A tryptophan sits on a surface loop of our target, right beside the catalytic cysteine pair. The target is a thioredoxin from Bacteroidales, and our binder is a nanobody. Everything I say about structures and binding comes from computation, with nothing measured.

Here is the target: MVAADASAPLGKGLVKNGLPVIVDFSAEWCPPCRKLKPIFTELKGVYAGKVDFVTVNVDSMPELSQDFRVESIPALIYLNAEGEEIYRSVGFQTGEQIKSDISKYFSK

And here is the starting nanobody: EVQLQASGGGLVQAGGSLRLSCAASRSIADLYPFGWYRQAPGKQRELVASIFNDGRTNYPDSVKGRFAISRDNAENTVYLQMNSLKPEDTAVYYCNTFSFDMRMFWGQGTQVTVSS

Folding the sequences together gives this model.
């Protein structure tokens, strides 16, 4: 058994297929989260194979939201392919804002 | 800014009851929703009850019918009535809430221990 790397980036377990990830911390009852949902769904398709999109429900995964120090929802946390947080936004964002942030922070 | 204080924990025999309190530092009329969570040693924290301003409540199957959440706006307090307690309910219990602008606030925990 290989010992776990205690220094591994917090988001390592959220990274699949070696792609950068946008994590949406959300709740089903949250009005701005509901407005964001169709945008997130569309972008998931647009960036298939390039950026993974993951939603974390803060009601069912409170420890993960605490680990990332999410203090308001929705929160979008940008993880590089190593699982390191490189940027976050808090509150509702338009699809154009998210595309702009992807270009800015996930550029090589 | 909201401060939450969870209290009412203790040692109780299986089959017994406890009532937990989550007292807020300000009026709860604008705080929405409230949730009670628990965390047993070596387990992840899990939601056990939530209540909204319209009175709607939610419970997972593991506690449904045994736990009841309620709110008292006059006392700025949310309660968790826990009945028919089992050793499996042993955990630290936490409350949280959200302000109208979707900021989250957590209380410190209160220990509940159910002896067999």
């Amino acid at each position: 058994m290989v010992a776990a790397d205690a220094s591994a980036p917090l988001g390592k377990g959220l990274v699949k297929n070696g792609l950068p990830v946008i994590v949406d911390f959300s709740a089903e009852w949250c009005p701005p989260c509901r407005k964001l949902k169709p945008i997130f769904t569309e972008l998931k398709g647009v960036y298939a194979g390039k950026v993974d999109f993951v939603t974390v429900n803060v009601d069912s995964m409170p420890e993960l939201s605490q680990d990332f120090r999410v203090e308001s929802i929705p929160a979008l946390i940008y993880l590089n392919a190593e699982g390191e947080e490189i940027y976050r936004s808090v509150g509702f964002q338009t699809g154009e804002q998210i595309k702009s942030d992807i270009s800015k922070y996930f550029s090589k | 800014e909201v401060q939450l204080q969870a209290s009412g924990g203790g040692l109780v025999q299986a089959g017994g009851s406890l009532r937990l309190s989550c007292a807020a530092s300000r009026s709860i009329a604008d705080l929405y929703p409230f949730g009670w969570y628990r965390q047993a040693p070596g387990k992840q924290r899990e939601l056990v009850a939530s209540i909204f301003n319209d009175g709607r409540t939610n419970y997972p199957d593991s506690v449904k019918g045994r736990f009841a959440i309620s709110r008292d706006n006059a006392e700025n307090t949310v309660y968790l009535q826990m009945n028919s307690l089992k050793p499996e309910d042993t955990a630290v219990y936490y409350c949280n809430t959200f302000s109208f602008d979707m900021r989250m606030f957590w209380g410190q925990g209160t220990q509940v221990t159910v002896s067999s």

That tryptophan is the target's Trp29. Numbering runs sequentially along each chain, with no antibody scheme. Each mutant is built from the best design so far, the incumbent, and compared with it. Substitutions are always in the binder.

## Mutant 1

We begin with Pro33 to Thr in CDR1 and Phe52 to Glu in CDR2. Both original rings rest against the target's Trp29. There is reason to expect that the pair makes binding much weaker. No reliable pose emerges. A carboxylate is probably a poor neighbor for an indole face, though either substitution could be responsible.

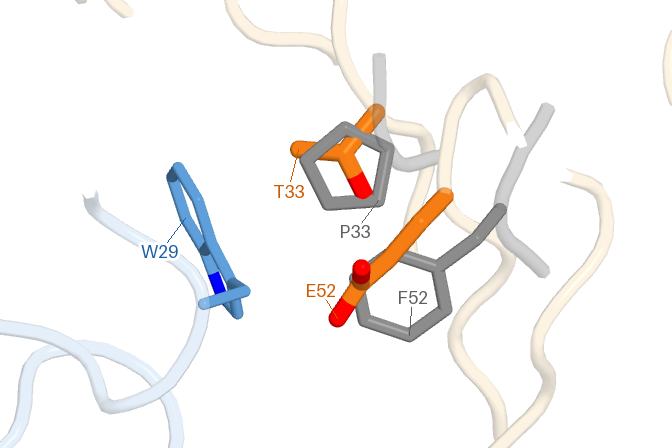
Pro33 to Thr and Phe52 to Glu near Trp29, with old side chains gray, new ones orange and target residues blue. The close-ups each come from a single predicted structure, whose polar contacts are dashed; the description keeps to bonds found in a majority of the models.

## Mutant 2

In CDR3, we take Met102 to Leu and Met104 to Lys. Met102 lies against the target's Trp29, Cys30, Pro31, Pro32 and Ile73, and Met104 against Val58, Val70 and Glu71. Their backbones hydrogen-bond to those of Ile73 and Glu71, respectively. Modeling suggests a large loss of affinity, leaving the binder's placement uncertain. Branched leucine may fit badly, or lysine's charge may be costly beside the valines.

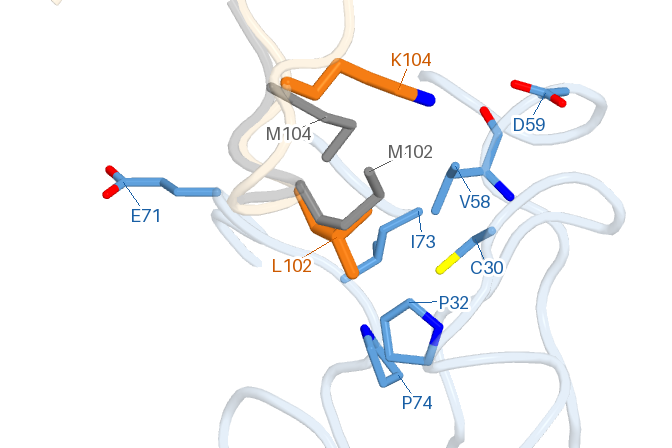
Met102 to Leu and Met104 to Lys, with target residues including Cys30, Pro32, Val58, Glu71 and Ile73.

## Mutant 3

Next come Pro33 to Ile and Met102 to His, at two positions touching the target's Trp29. This binder is predicted to be far looser than the incumbent and finds no convincing pose. A rigid, polar imidazole may not follow the surface as methionine does, but isoleucine could also contribute.

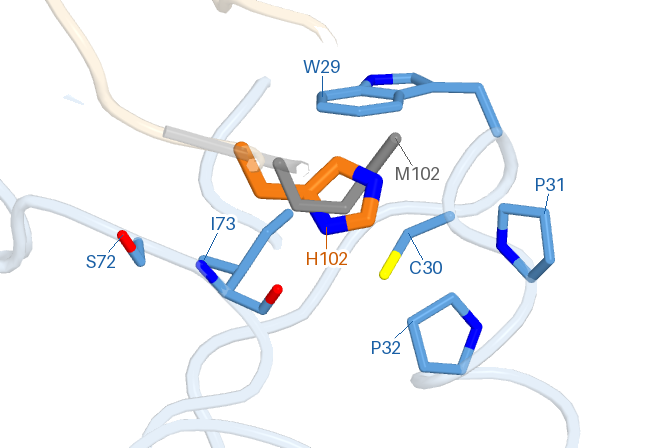
Met102 to His amid the target's Trp29, Cys30, Pro31, Pro32 and Ile73.

## Mutant 4

Now we take Met104 to Gln alone, at the contact with the target's Val58, Val70 and Glu71. Carrying it, the modeled complex appears far less stable, with no dependable arrangement. In this background, the amide perhaps fails to repay the lost nonpolar packing.

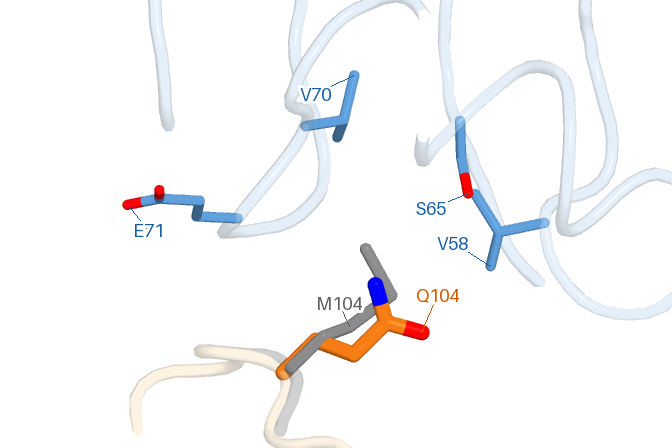
Met104 to Gln near the target's Val58, Ser65, Val70 and Glu71.

## Mutant 5

Here are Phe52 to Leu and, in CDR3, Arg103 to Lys. Phe52 meets the target's Trp29, while Arg103 only grazes Glu71 and Ser72. Swapping these in is predicted to leave a much weaker binder, without a clear pose. Lysine keeps the charge, so I suspect the lost aromatic ring, although this pair cannot establish that.

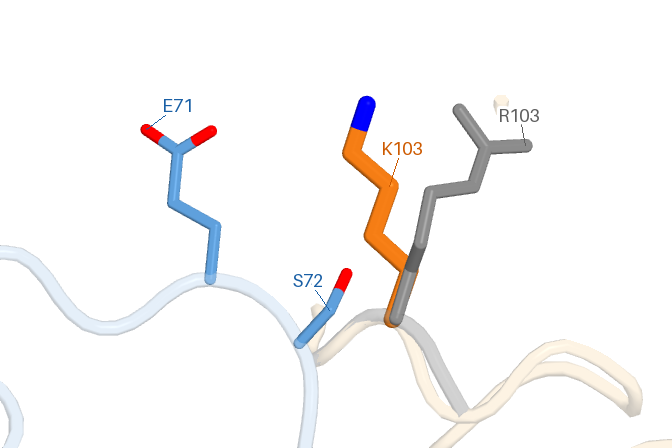
Arg103 to Lys beside the target's Glu71 and Ser72.

## Mutant 6

Phe98 to Ala changes a CDR3 residue that contacts the target's Trp29 and Ile73. With this substitution, the predicted interaction is severely undermined, and the binder cannot be placed with confidence. A methyl group presumably leaves a gap between those hydrophobic side chains.

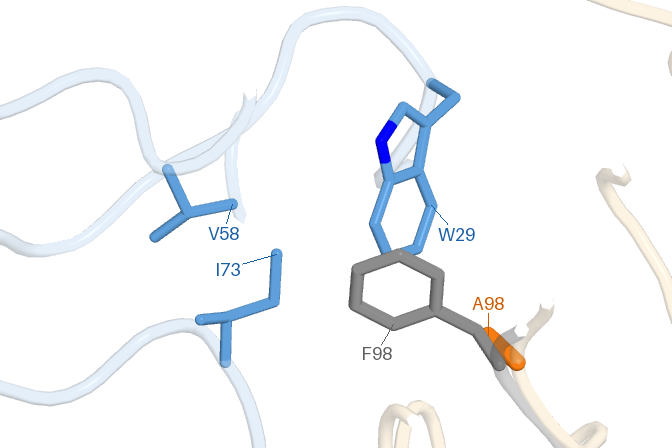
Phe98 to Ala, with the target's Trp29, Val58 and Ile73.

## Mutant 7

Tyr32 to Lys alters a CDR1 residue that just brushes the target's Trp29. We have reason to expect far weaker binding, and no credible pose appears. So slight a contact hardly explains this; perhaps the ring supports the loop's shape.

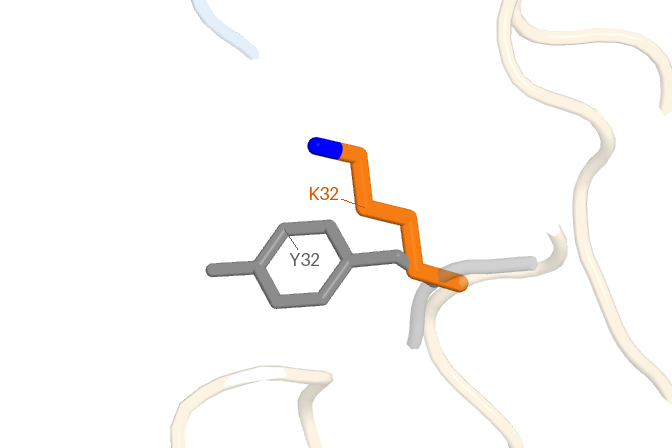
Tyr32 to Lys, with no target residue near enough to draw.

## Mutant 8

We combine Met102 to His with Arg103 to Leu. The methionine covers the target's Trp29 to Pro32 stretch and Ile73, while the arginine skims Glu71 and Ser72. Modeling suggests that affinity falls sharply, and the pose is unresolved. Histidine again looks suspect, but it has not been tested alone.

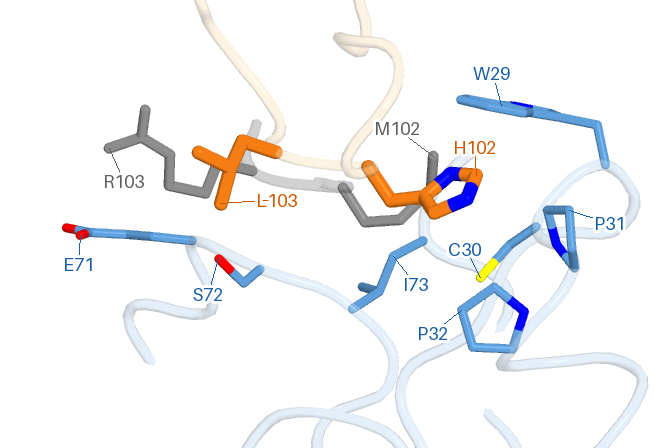
Met102 to His and Arg103 to Leu, with the target's Trp29 to Pro32 and Glu71 to Ile73.

## Mutant 9

Phe52 to Trp enlarges a ring that leans on the target's Trp29. By prediction, this binder is likely much looser than the incumbent, with no trustworthy placement. Being aromatic is apparently insufficient here, and the indole may be too bulky.

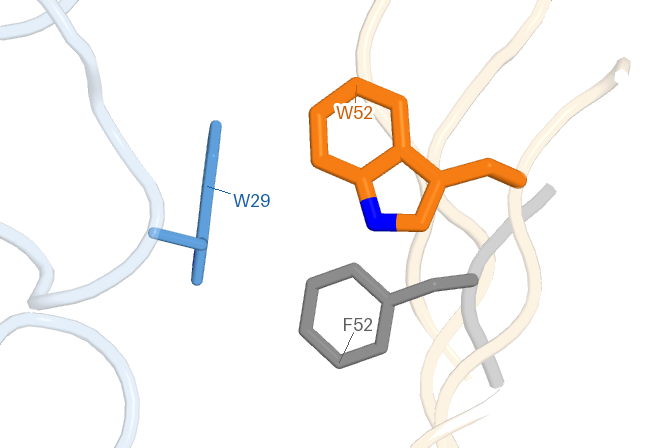
Phe52 to Trp next to the target's Trp29.

## Mutant 10

In CDR1, we take Tyr32 to Leu and Pro33 to Ser. The tyrosine grazes the target's Trp29, and the proline sits against it. Carrying both, the computed complex appears much less stable and has no well-defined pose. Losing both rings may disturb the loop, but we cannot apportion the effect.

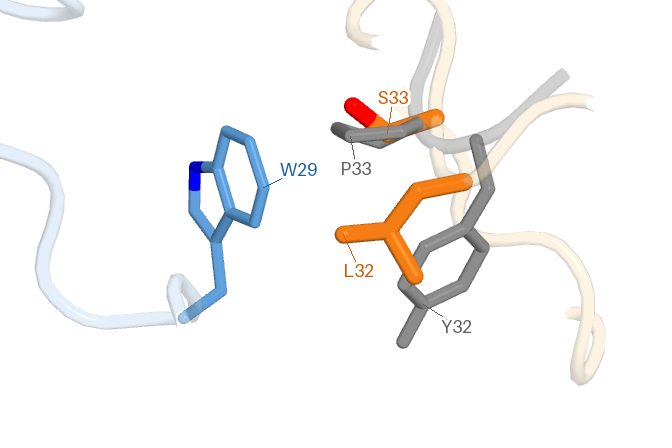
Tyr32 to Leu and Pro33 to Ser near the target's Trp29.

## Mutant 11

Arg103 to Lys now comes alone, at the faint contact with the target's Glu71 and Ser72. Swapping it in should leave an about equally good binder, the prediction says, so the incumbent stays. Lysine touches the same residues just as lightly, and the binder's Tyr32 settles against Trp29. Either cation seems to serve, which points to Phe52 to Leu as the trouble in mutant 5.

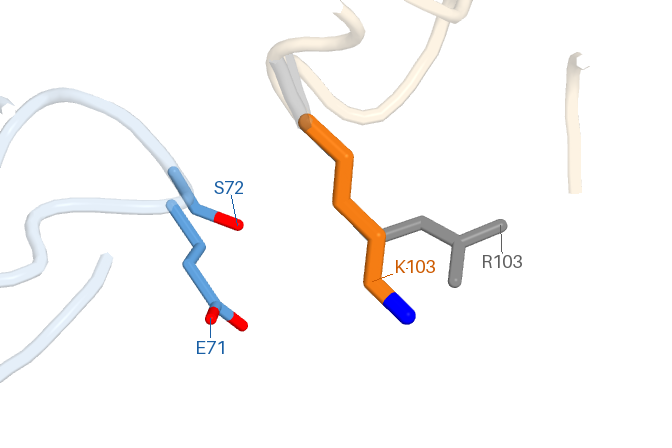
Arg103 to Lys, with the target's Glu71 and Ser72.

## Mutant 12

Phe98 to Gly removes the side chain lying against the target's Trp29 and Ile73. As a result, the modeled interaction is badly undermined, and no firm pose is found. As with alanine, a cavity is the likely cost, perhaps compounded by a more flexible backbone.

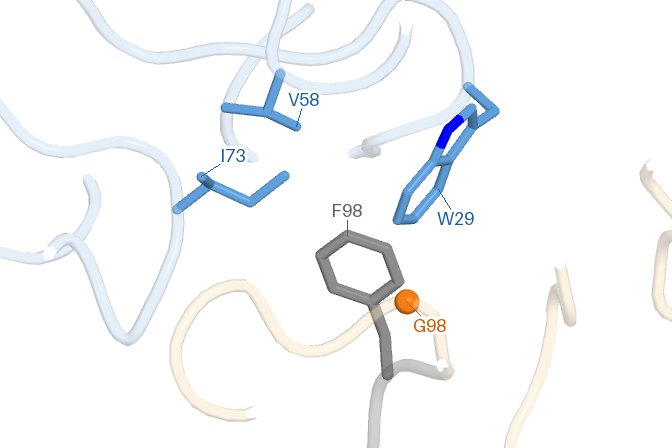
Phe98 to Gly among the target's Trp29, Val58 and Ile73.

## Mutant 13

Arg103 to Leu, by itself, removes a charge at the margin of the target's Glu71 and Ser72. There is reason to expect weaker binding. Leucine still grazes both residues. The binder's Met102 gains a backbone hydrogen bond to Ser72, while Met104 loses touch with Val70. Since lysine is tolerated, a positive charge near Glu71 may help.

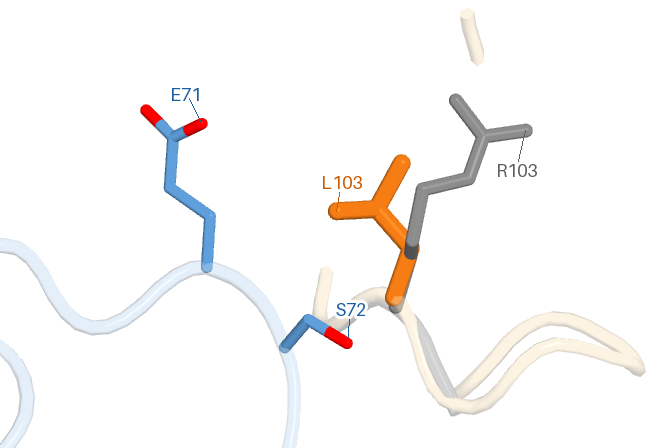
Arg103 to Leu alongside the target's Glu71 and Ser72.

## Mutant 14

Tyr32 to Phe takes the hydroxyl from a ring in glancing contact with the target's Trp29. Modeling suggests that the binder retains about the same affinity, and the incumbent stands. The contact stays faint. Taken with the lysine result, this suggests that the ring matters and the hydroxyl is dispensable.

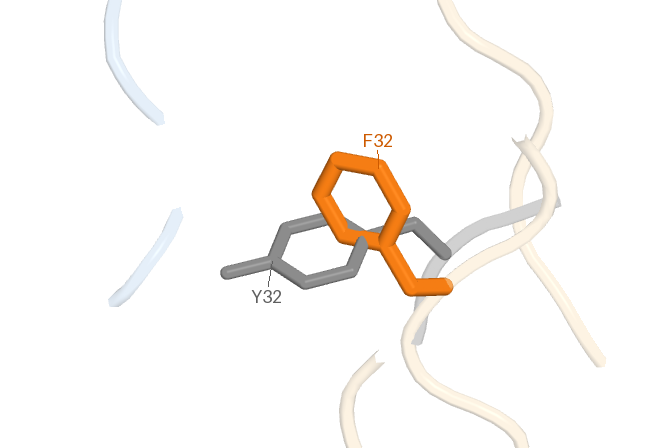
Tyr32 to Phe, with no target residue within drawing range.

## Mutant 15

Phe98 to Tyr adds a hydroxyl to the ring touching the target's Trp29 and Ile73. This binder is predicted to be tighter, and it becomes the incumbent. Tyrosine keeps both contacts, while the binder's Arg45 stops packing against the target's Glu63. The ring presumably fills the space that alanine and glycine leave empty, but the contacts do not explain the gain over phenylalanine.

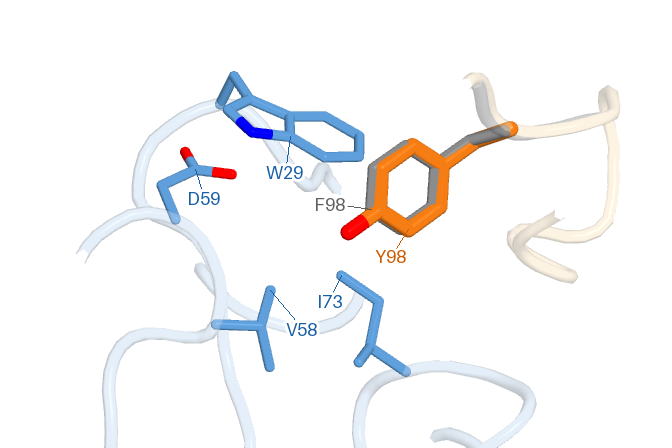
Phe98 to Tyr, with the target's Trp29, Val58, Asp59 and Ile73.

## Mutant 16

With Tyr98 in place, we take Pro33 to Arg and Met104 to Gln. The proline contacts the target's Trp29, and the methionine its Val58, Val70 and Glu71. Carrying the pair, the modeled complex appears more stable than the incumbent, so both substitutions go forward.

Arg33 still lies against Trp29 and adds a salt bridge to the target's Asp59. Gln104 gives up Val58 but hydrogen-bonds to Ser65 and the backbone of Val70, keeping the packing and backbone bond with Glu71. In the binder's framework, Leu47 now meets Asp59, and Arg45 packs against Glu63 again.

Remember that this same glutamine fares very poorly in mutant 4. Perhaps Arg33, Tyr98 or both steady the binder enough for the amide to find its partners. Neither new substitution can take the credit alone.

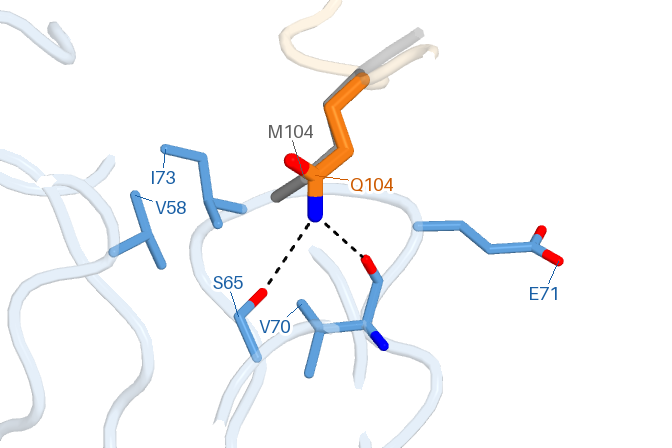
Met104 to Gln, with the target's Val58, Ser65, Val70, Glu71 and Ile73.

## Mutant 17

Phe52 to Tyr puts a hydroxyl on another ring that contacts the target's Trp29. Swapping it in is expected to leave a far weaker binder than the incumbent, and the pose becomes uncertain. The hydroxyl may lack room or a hydrogen-bonding partner here.

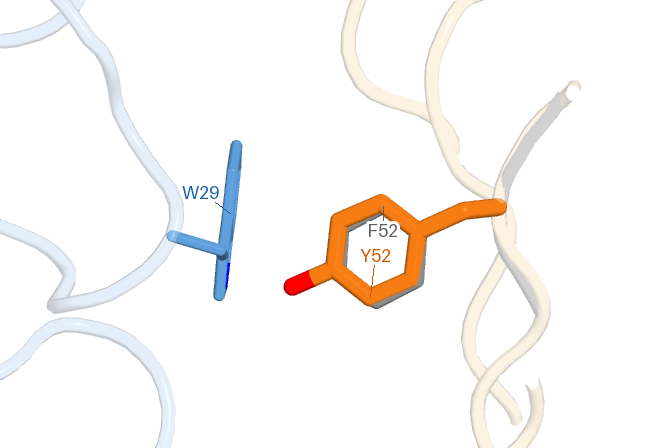
Phe52 to Tyr beside the target's Trp29.

## What this target wants

The best design overall is mutant 16, carrying Pro33 to Arg, Phe98 to Tyr and Met104 to Gln. It is predicted to bind far better than the starting nanobody, with moderate confidence in the interface.

Here is its sequence: EVQLQASGGGLVQAGGSLRLSCAASRSIADLYRFGWYRQAPGKQRELVASIFNDGRTNYPDSVKGRFAISRDNAENTVYLQMNSLKPEDTAVYYCNTYSFDMRQFWGQGTQVTVSS

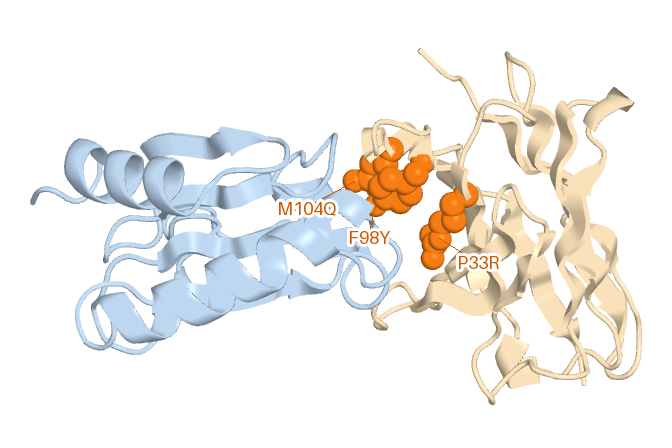
The whole final complex, with the target pale blue, the binder pale orange and the side chains that differ from the start as orange spheres.

The predictions favor surrounding the target's Trp29 with closely fitted side chains. In the binder, that means an aromatic ring at 32, phenylalanine specifically at 52, and an aromatic, preferably tyrosine, at 98. They also favor keeping flexible Met102 across the target's Trp29 to Pro32 stretch and Ile73, although it is only ever replaced alongside another residue.

Around that core, the models favor polar partners: Arg33 for the target's Asp59 together with Gln104 for Ser65 and the Val70 backbone, in the presence of Tyr98, and a positive charge at 103. The backbones at 102 and 104 pair with the target's Ile73 and Glu71. The binder's framework residues Tyr37, Gln39, Arg45, Leu47 and Trp106, never varied here, cover the target's Asp59, Pro62, Glu63 and Gln66.

The predictions argue against tiny residues at 98, lysine at 32, leucine at 103, larger rings or leucine at 52, and glutamine at 104 without its companion substitutions.